The site addressed here on Hcp, the tube protein of the bacterial type VI secretion system, consists almost entirely of loops in which acidic and nonpolar side chains lie close together. A binder must cover the nonpolar groups without stranding charges or exposed backbone. All structures and outcomes below are model predictions, plausible but untested by experiment.

Target sequence: MAVNTYLKFAEPTITGESVDPEHIGEIHVLSWSHSFNQPAKATRSSAGGGTVEHANHGDFTFSKYLDAATDDLLKYCWNGKQIGKATLRCYRGDGEGAAILYLQIDLEDIIVSNISIGGGAGDLPTESISLAYGKVTYSYTAQTGLTGDADRRQPVSHDLIKGVVL

Starting 77-residue minibinder: DDDDDDEEEREELQKLLRKVLKEIKKYMPDYYEKLYEYLKKKMDDNGNVKFIDNLSMRYFIERLKDILKKYKLKQQQ

Computed backbone of the complex, before any changes:
């Protein structure tokens, strides 16, 4: 069963071409990646001291086919204006044809930091897009194998502007 | 020139899209209403739905066909 991932922008709305009944007009995401690193410093001391630094965030990167959202994303990349919110929703199949939400990533105060567009003969062009953000929230929902009930976990967030991790 | 061939294909794809939408309206009217609200934002004065190119339009149509096919199989249960 194919598993689908959708990205929705708000403030403003940026419209893609998803026809999924629950995600009409959203962006159908082909792939995504997101990374973080915490520098380990040789100067950490045994006295419990050390530099208190929050992790470095890589931009959130995703790919899509060229679609109706391309124009707006290009404009925001070129003009450097902020998009207020983006919500990534990842689904997996349950073997019965139903889609189960297992991961949601929310981004706030977004800058389109990179767009790479590539085309080949006979195929729809693909795009790789990077989003810098002021805040990110990860929400994971586990599926319990015993009952099939969702195990909703507390979201985790990092507000880069305020320097707050929750 | 490639423009003339592209225009003929675009017209055929618009006709195919309308045919698929007619079937979606028949079998999945609630979905059609939501889908139409999205599509009318992309329509020109002639009722044609704008796409970046013919390949994009073919992908969109195939996704609609897949949704309709999935619905029809579910109704056979």
């Amino acid at each position: 069963m194919a598993v689908n991932t959708y990205l929705k922008f708000a403030e403003p709305t940026i419209t893609g071409e998803s026809v999924d009944p629950e995600h009409i007009g959203e962006i159908h995401v082909l792939s995504w990646s997101h990374s973080f690193n915490q520098p380990a410093k040789a100067t950490r001391s045994s006295a419990g001291g050390g530099t208190v630094e929050h992790a470095n965030h890589g931009d959130f990167t995703f790919s899509k086919y060229l679609d109706a959202a391309t124009d707006d994303l290009l404009k925001y990349c070129w003009n450097g204006k902020q998009i207020g919110k983006a919500t990534l929703r990842c689904y997996r199949g349950d073997g019965e044809g139903a889609a189960i939400l297992y991961l949601q990533i929310d981004l706030e105060d977004i800058i389109v930091s990179n767009i790479s567009i590539g085309g080949g003969a006979g195929d729809l062009p693909t795009e790789s897009i990077s989003l810098a953000y002021g805040k990110v929230t990860y929400s994971y929902t586990a599926q319990t194998g015993l009952t099939g009930d969702a195990d909703r976990r507390q979201p985790v967030s990092h507000d880069l502007i305020k320097g707050v991790v929750l | 020139d490639d423009d003339d061939d592209d225009e003929e294909e675009r017209e055929e794809l618009q006709k195919l899209l309308r045919k698929v939408l007619k079937e979606i309206k028949k079998y999945m009217p609630d979905y059609y209403e939501k889908l139409y609200e999205y599509l009318k934002k992309k329509m020109d004065d002639n009722g044609n739905v704008k796409f970046i190119d013919n390949l994009s339009m073919r992908y969109f149509i195939e996704r609609l066909k897949d949704i309709l096919k999935k619905y029809k199989l579910k109704q056979q249960q």

Binder helix 2 lies along the target loop from T15 to G25. Helix 3 also touches that loop and reaches target Y65, D123 and L124, while the binder loop between these helices meets target L66 and D67. Each candidate is compared with the template, the best design so far, and mutations always refer to the binder.

The first candidate carries K42V, and the predicted effect is negative. Binder K42 forms a salt bridge with target E17, which the short, uncharged valine cannot replace. The model finds no reliable binding mode, plausibly because that charge pair is missing.

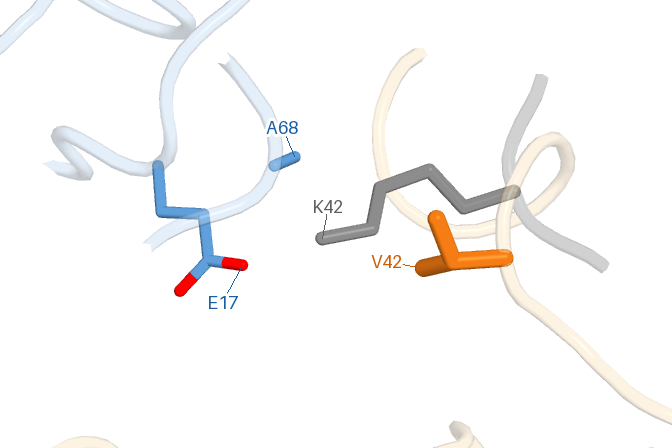
K42V near target E17 and A68, with the old side chain in gray, the new one in orange and target residues in blue. Dashes in these pictures mark polar contacts in a single prediction; the text goes by what most predictions agree on, which may be fewer bonds.

Y31R, F51Y and L55R together come out far behind in the prediction. In the template, Y31 hydrogen-bonds to the backbone of target V19 and rests against P21 and I24, L55 lies against target D123 and L124, and F51 grazes target E17. Arginines may suit these largely nonpolar contacts poorly, but the placement becomes uncertain and no single mutation can be blamed.

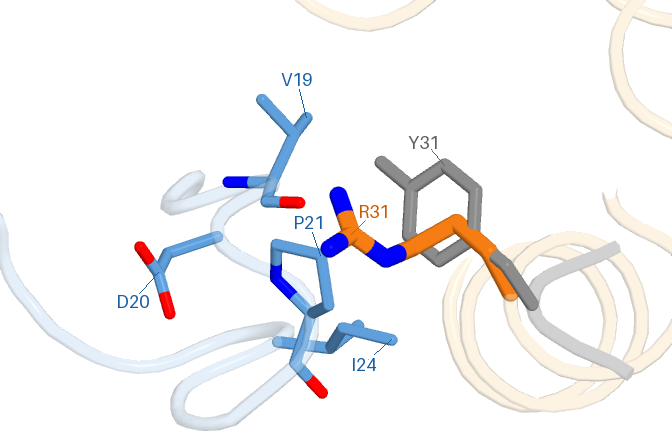
Y31R, overlaid on the template pose, with target V19, D20, P21 and I24.

With L35V, L55I and F60D, the candidate is expected to be a weaker binder. It has no dependable pose. Aspartate replaces a ring that covers target E17 and V19, so charge repulsion is one possible cause, although the two aliphatic changes may also contribute.

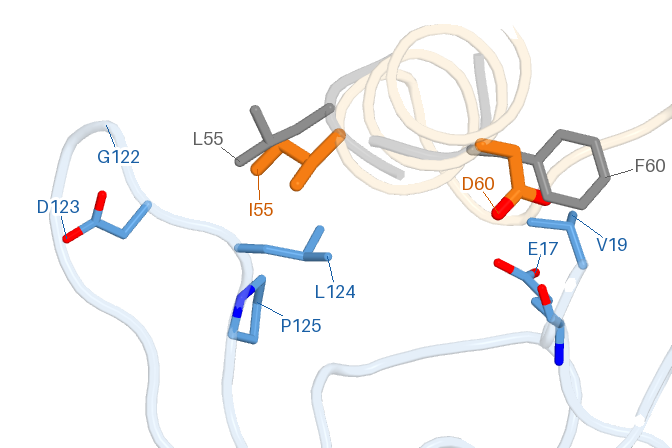
F60D and L55I, overlaid on the template pose, with target E17, V19 and G122 to P125.

D66K leaves the prediction essentially unchanged. Neither side chain makes a lasting contact with the target, which probably explains why the charge reversal is tolerated.

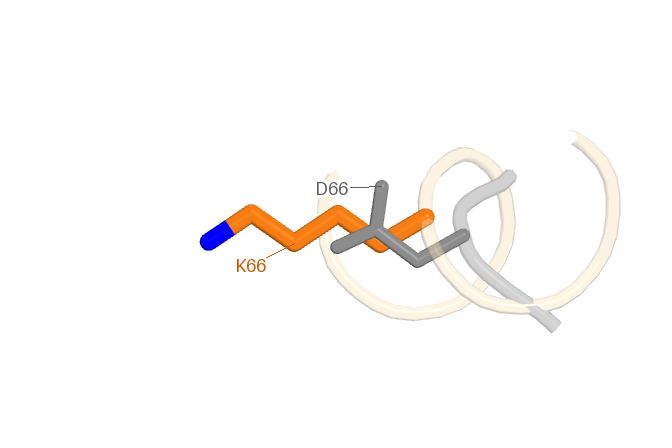
D66K, with no target residue close enough to be drawn.

The combination of Y38F, F51H and I52M comes out level with the template. F38 lacks the hydroxyl that bonds to the backbone of target G16, but it retains the contacts with T15, I24 and G25 and adds E17. H51 and M52 make no steady contact, whereas I52 touches target L66 and D67. Binder L35 settles onto target V19, perhaps offsetting these losses.

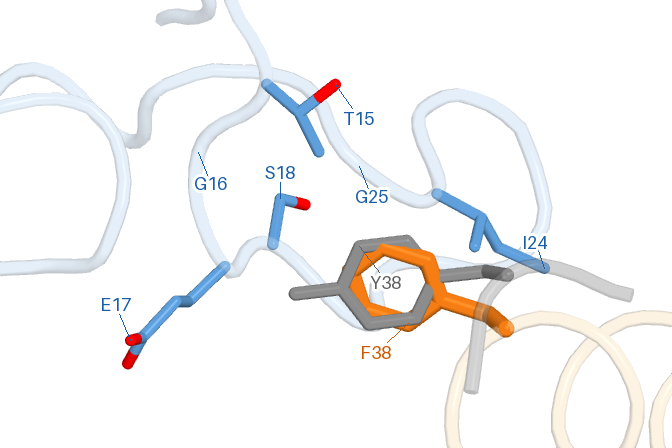
Y38F with target T15 to S18, I24 and G25.

For L55Q alone, the predicted effect is negative. A polar amide replaces the leucine lying against target D123 and L124, and the pose becomes uncertain. Reduced nonpolar contact is a possible cause in this background.

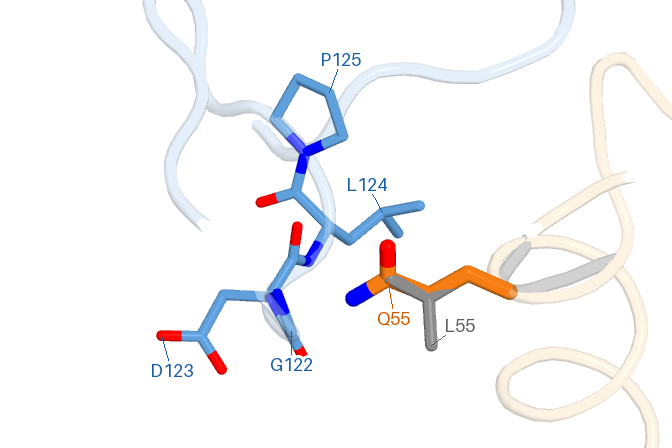
L55Q, overlaid on the template pose, with target G122 to P125.

A candidate combining N48Y, L55Q and R63Q comes out ahead in the prediction and becomes the template. Here Q55 hydrogen-bonds to the backbone of target D123 while still touching L124. Q63 sits against target V19, where the arginine only brushes E17, V19 and H28, and position 48 stays out of regular contact. Since L55Q alone is unfavorable, the gain appears to require one or both of its companions.

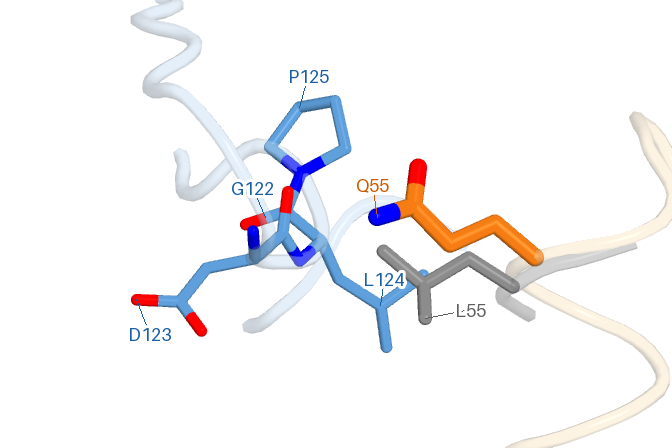
L55Q with target G122, D123, L124 and P125.

Adding K34E and K42F is expected to give a much weaker binder, with no well-defined placement. The two lysines provide a contact with target I24 and the salt bridge to target E17, respectively. Both mutations make the binder more negative beside an acidic loop, which may explain the loss, though their effects are not separated.

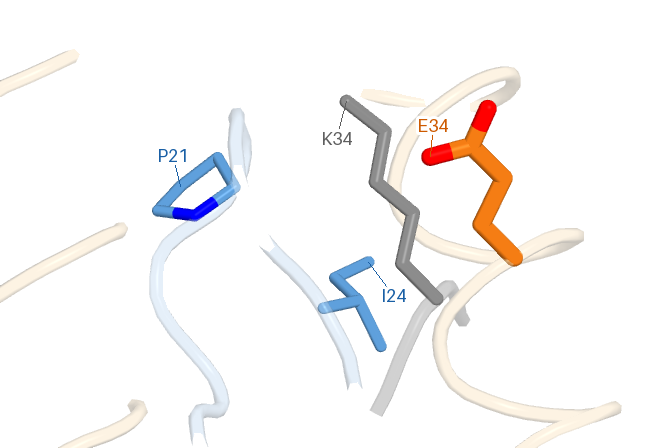
K34E with target P21 and I24.

F60V has a roughly neutral predicted effect. The phenylalanine covers target E17 and V19, while valine scarcely reaches V19. Binder L35 moves against V19 as K34 leaves target I24, suggesting that neighbors can compensate for a smaller nonpolar residue here.

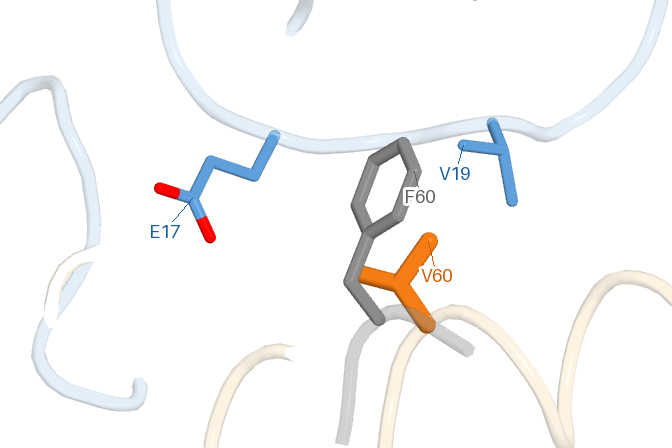
F60V with target E17 and V19.

Y38F paired with F51H comes out behind in the prediction. The ring at 38 stays in place without its hydrogen bond, but H51 gives up the contact that F51 now makes with target E17. Although binder L35 gains target V19, the K42 salt bridge disappears, as do the contacts of I52 with target L66 and D67.

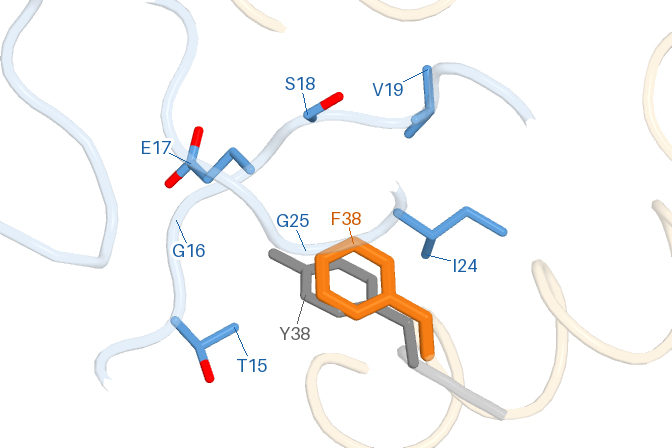
Y38F with target T15 to V19, I24 and G25.

Y38F on its own makes no appreciable difference to the prediction. The ring still covers target T15, I24 and G25, so the hydrogen bond to G16 appears dispensable. This implicates F51H in the preceding loss, although that mutation is tolerated alongside I52M on the starting design.

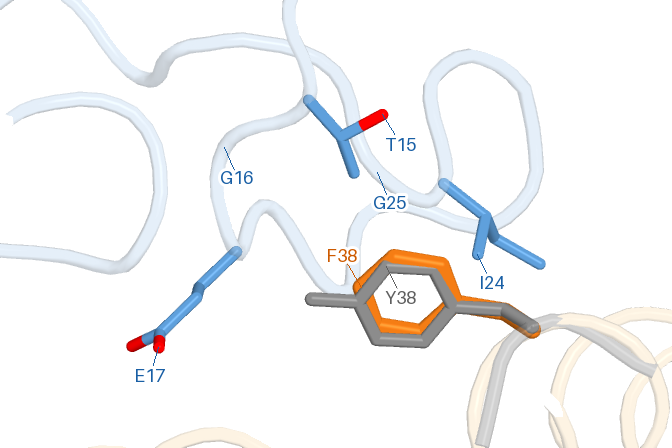
Y38F with target T15, G16, E17, I24 and G25.

The predicted effect of I52K with Y59I is strongly negative. Lysine puts a charge where I52 meets target L66 and D67, and isoleucine removes the ring that spans target Y65 and L124. Either could disrupt this side of the interface, and no trustworthy pose remains to distinguish them.

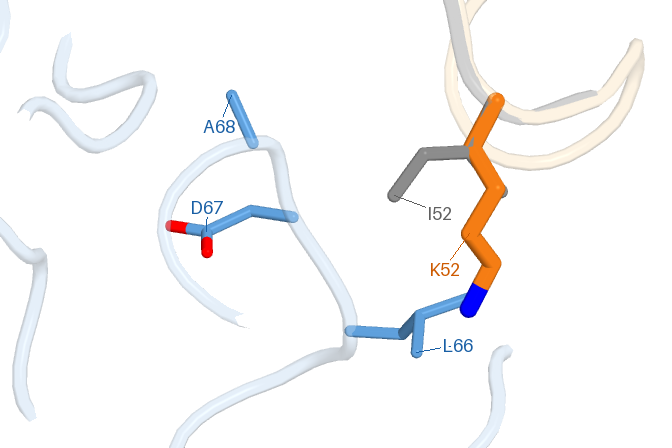
I52K, overlaid on the template pose, with target L66, D67 and A68.

Y38F together with F60I is expected to be a stronger binder, and both mutations enter the template. F38 adds target E17 to the surface it covers, while I60 keeps target V19 and releases E17. Binder L35 gains V19 and Y59 hydrogen-bonds to target H28, as binder K34 and Q63 lose their contacts. Because Y38F alone is neutral, F60I probably supplies the gain, by itself or jointly with F38, perhaps through a better fit around V19.

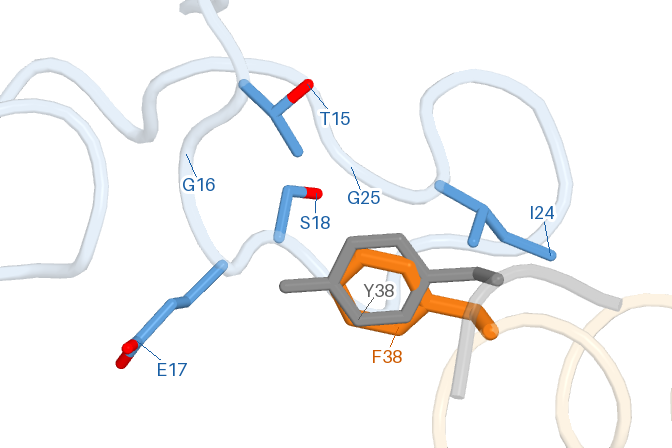
Y38F with target T15, G16, E17, S18, I24 and G25.

F38H and K42V put the next candidate far behind in the prediction. The smaller, more polar histidine retains target I24 and G25 but loses T15 and E17, and valine forfeits the salt bridge. Binder Y59 also leaves target Y65 and L124, while Q63 regains target V19. The result agrees with that of K42V alone, but the share due to histidine is unknown.

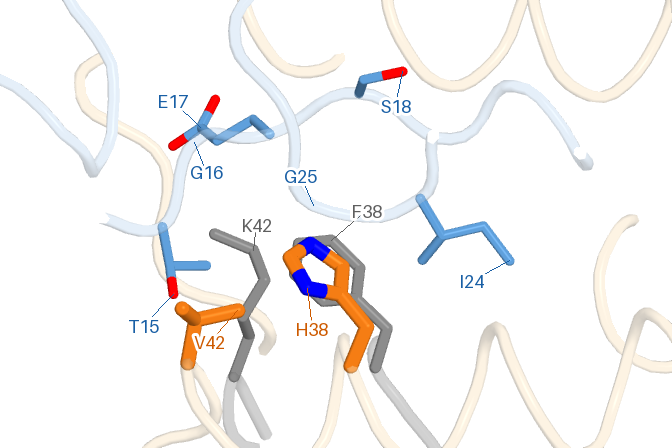
F38H and K42V with target T15 to S18, I24 and G25.

With I67V and K70R, the predicted outcome is about the same as for the template. The shorter valine keeps target P21 but no longer reaches V19, and R70 merely skims target N4, where the lysine has no steady partner. This edge of the interface seems to accept conservative changes.

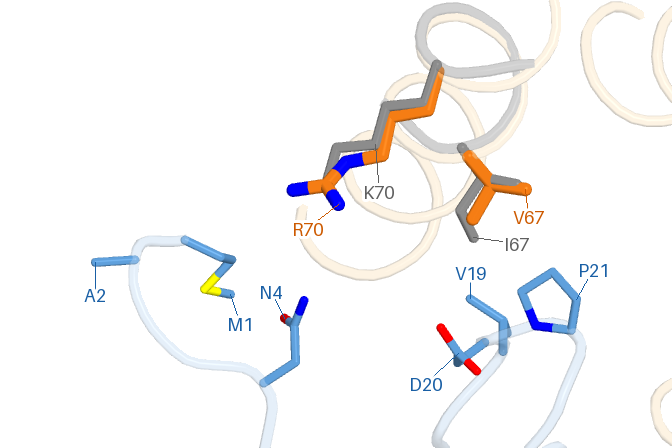
I67V and K70R with target M1, A2, N4, V19, D20 and P21.

A candidate bearing F38N, L64Q and D66N is expected to be a far weaker binder. Amides replace both the ring on the target loop and the leucine against target V19, and the pose is no longer credible. Lost nonpolar contact is the likelier cause, since position 66 has already tolerated a charge reversal.

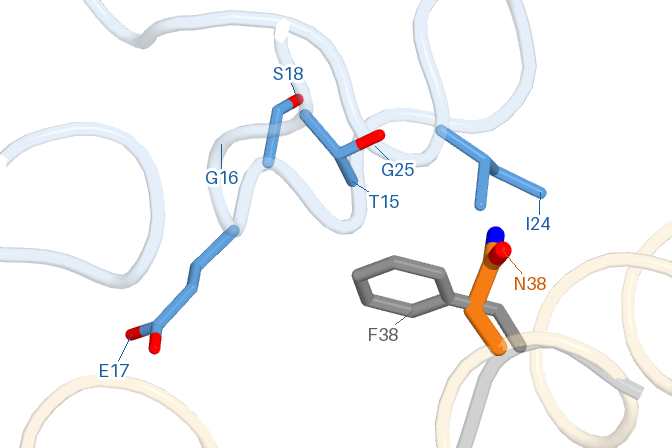
F38N, overlaid on the template pose, with target T15 to S18, I24 and G25.

For L35W with I52L, the predicted effect is large and negative. Tryptophan extends the contact at 35 from target V19 to I24, but L52 loses target L66. The K42 salt bridge, the Q55 contact with target L124 and the Y59 bond to target H28 all vanish. The bulky indole may displace the binder, although I52L could also contribute.

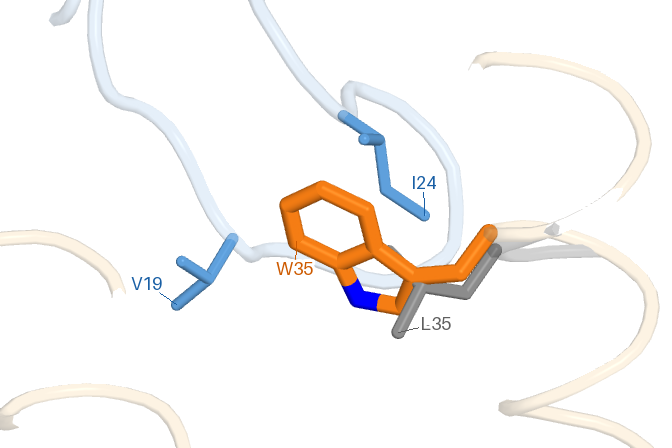
L35W, with the template binder overlaid on the new pose, beside target V19 and I24.

S56R comes out ahead in the prediction and is carried forward. Serine only just reaches target E17 and L124, whereas arginine forms salt bridges with target E17 and D67 and lies against L124. Binder K42 and F51 also close in on E17. The long, positively charged side chain appears well suited to linking these acidic loops.

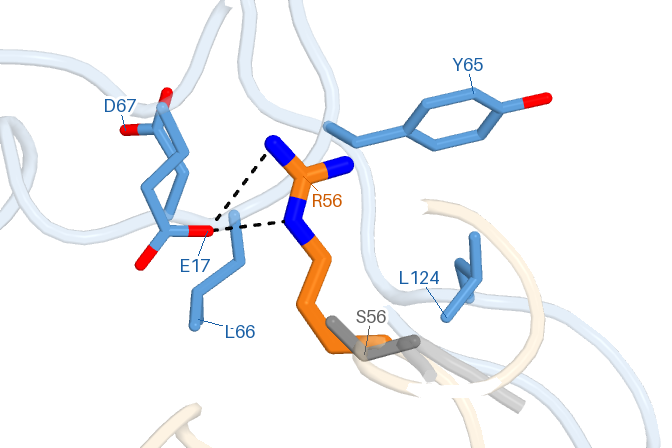
S56R with target E17, Y65, L66, D67 and L124.

This last template is the best design overall. It carries Y38F, N48Y, L55Q, S56R, F60I and R63Q, and comes out far ahead of the start in the prediction, with a confidently modelled interface.

Final sequence: DDDDDDEEEREELQKLLRKVLKEIKKYMPDYYEKLYEFLKKKMDDNGYVKFIDNQRMRYIIEQLKDILKKYKLKQQQ

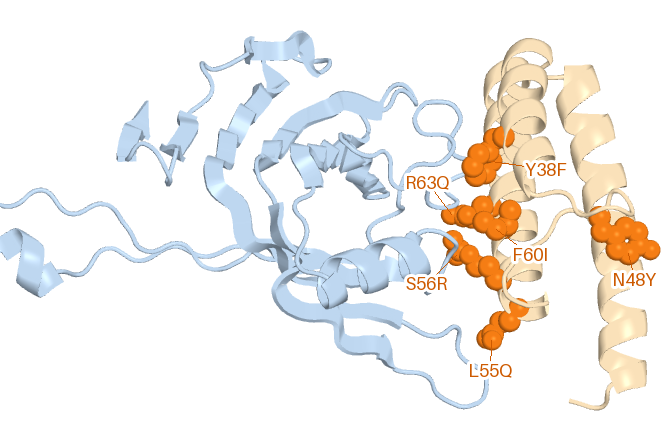
The final complex, with the target in pale blue, the binder in pale orange and side chains that differ from the start as orange spheres.

The predictions favor positive charge at binder positions 42 and 56, with lysine facing target E17 and arginine bridging E17 and D67. Around target V19, P21 and I24, they favor Y31, a phenylalanine or tyrosine at 38, and moderately sized aliphatic residues at 35, 60, 64 and 67. The best design also keeps F51 on target E17, I52 on target L66, and Y59 against target H28, Y65 and L124, although these are never varied singly. Q55, which ends up bonded to the backbone of target G122, is favored only in the company of Y48 and Q63.

The clearest change to avoid is removal of the charge at 42. On the less direct evidence of combined mutations, the predictions also disfavor strongly polar replacements at 31, 38, 60 and 64, a bulky residue at 35, and loss of the ring at 59.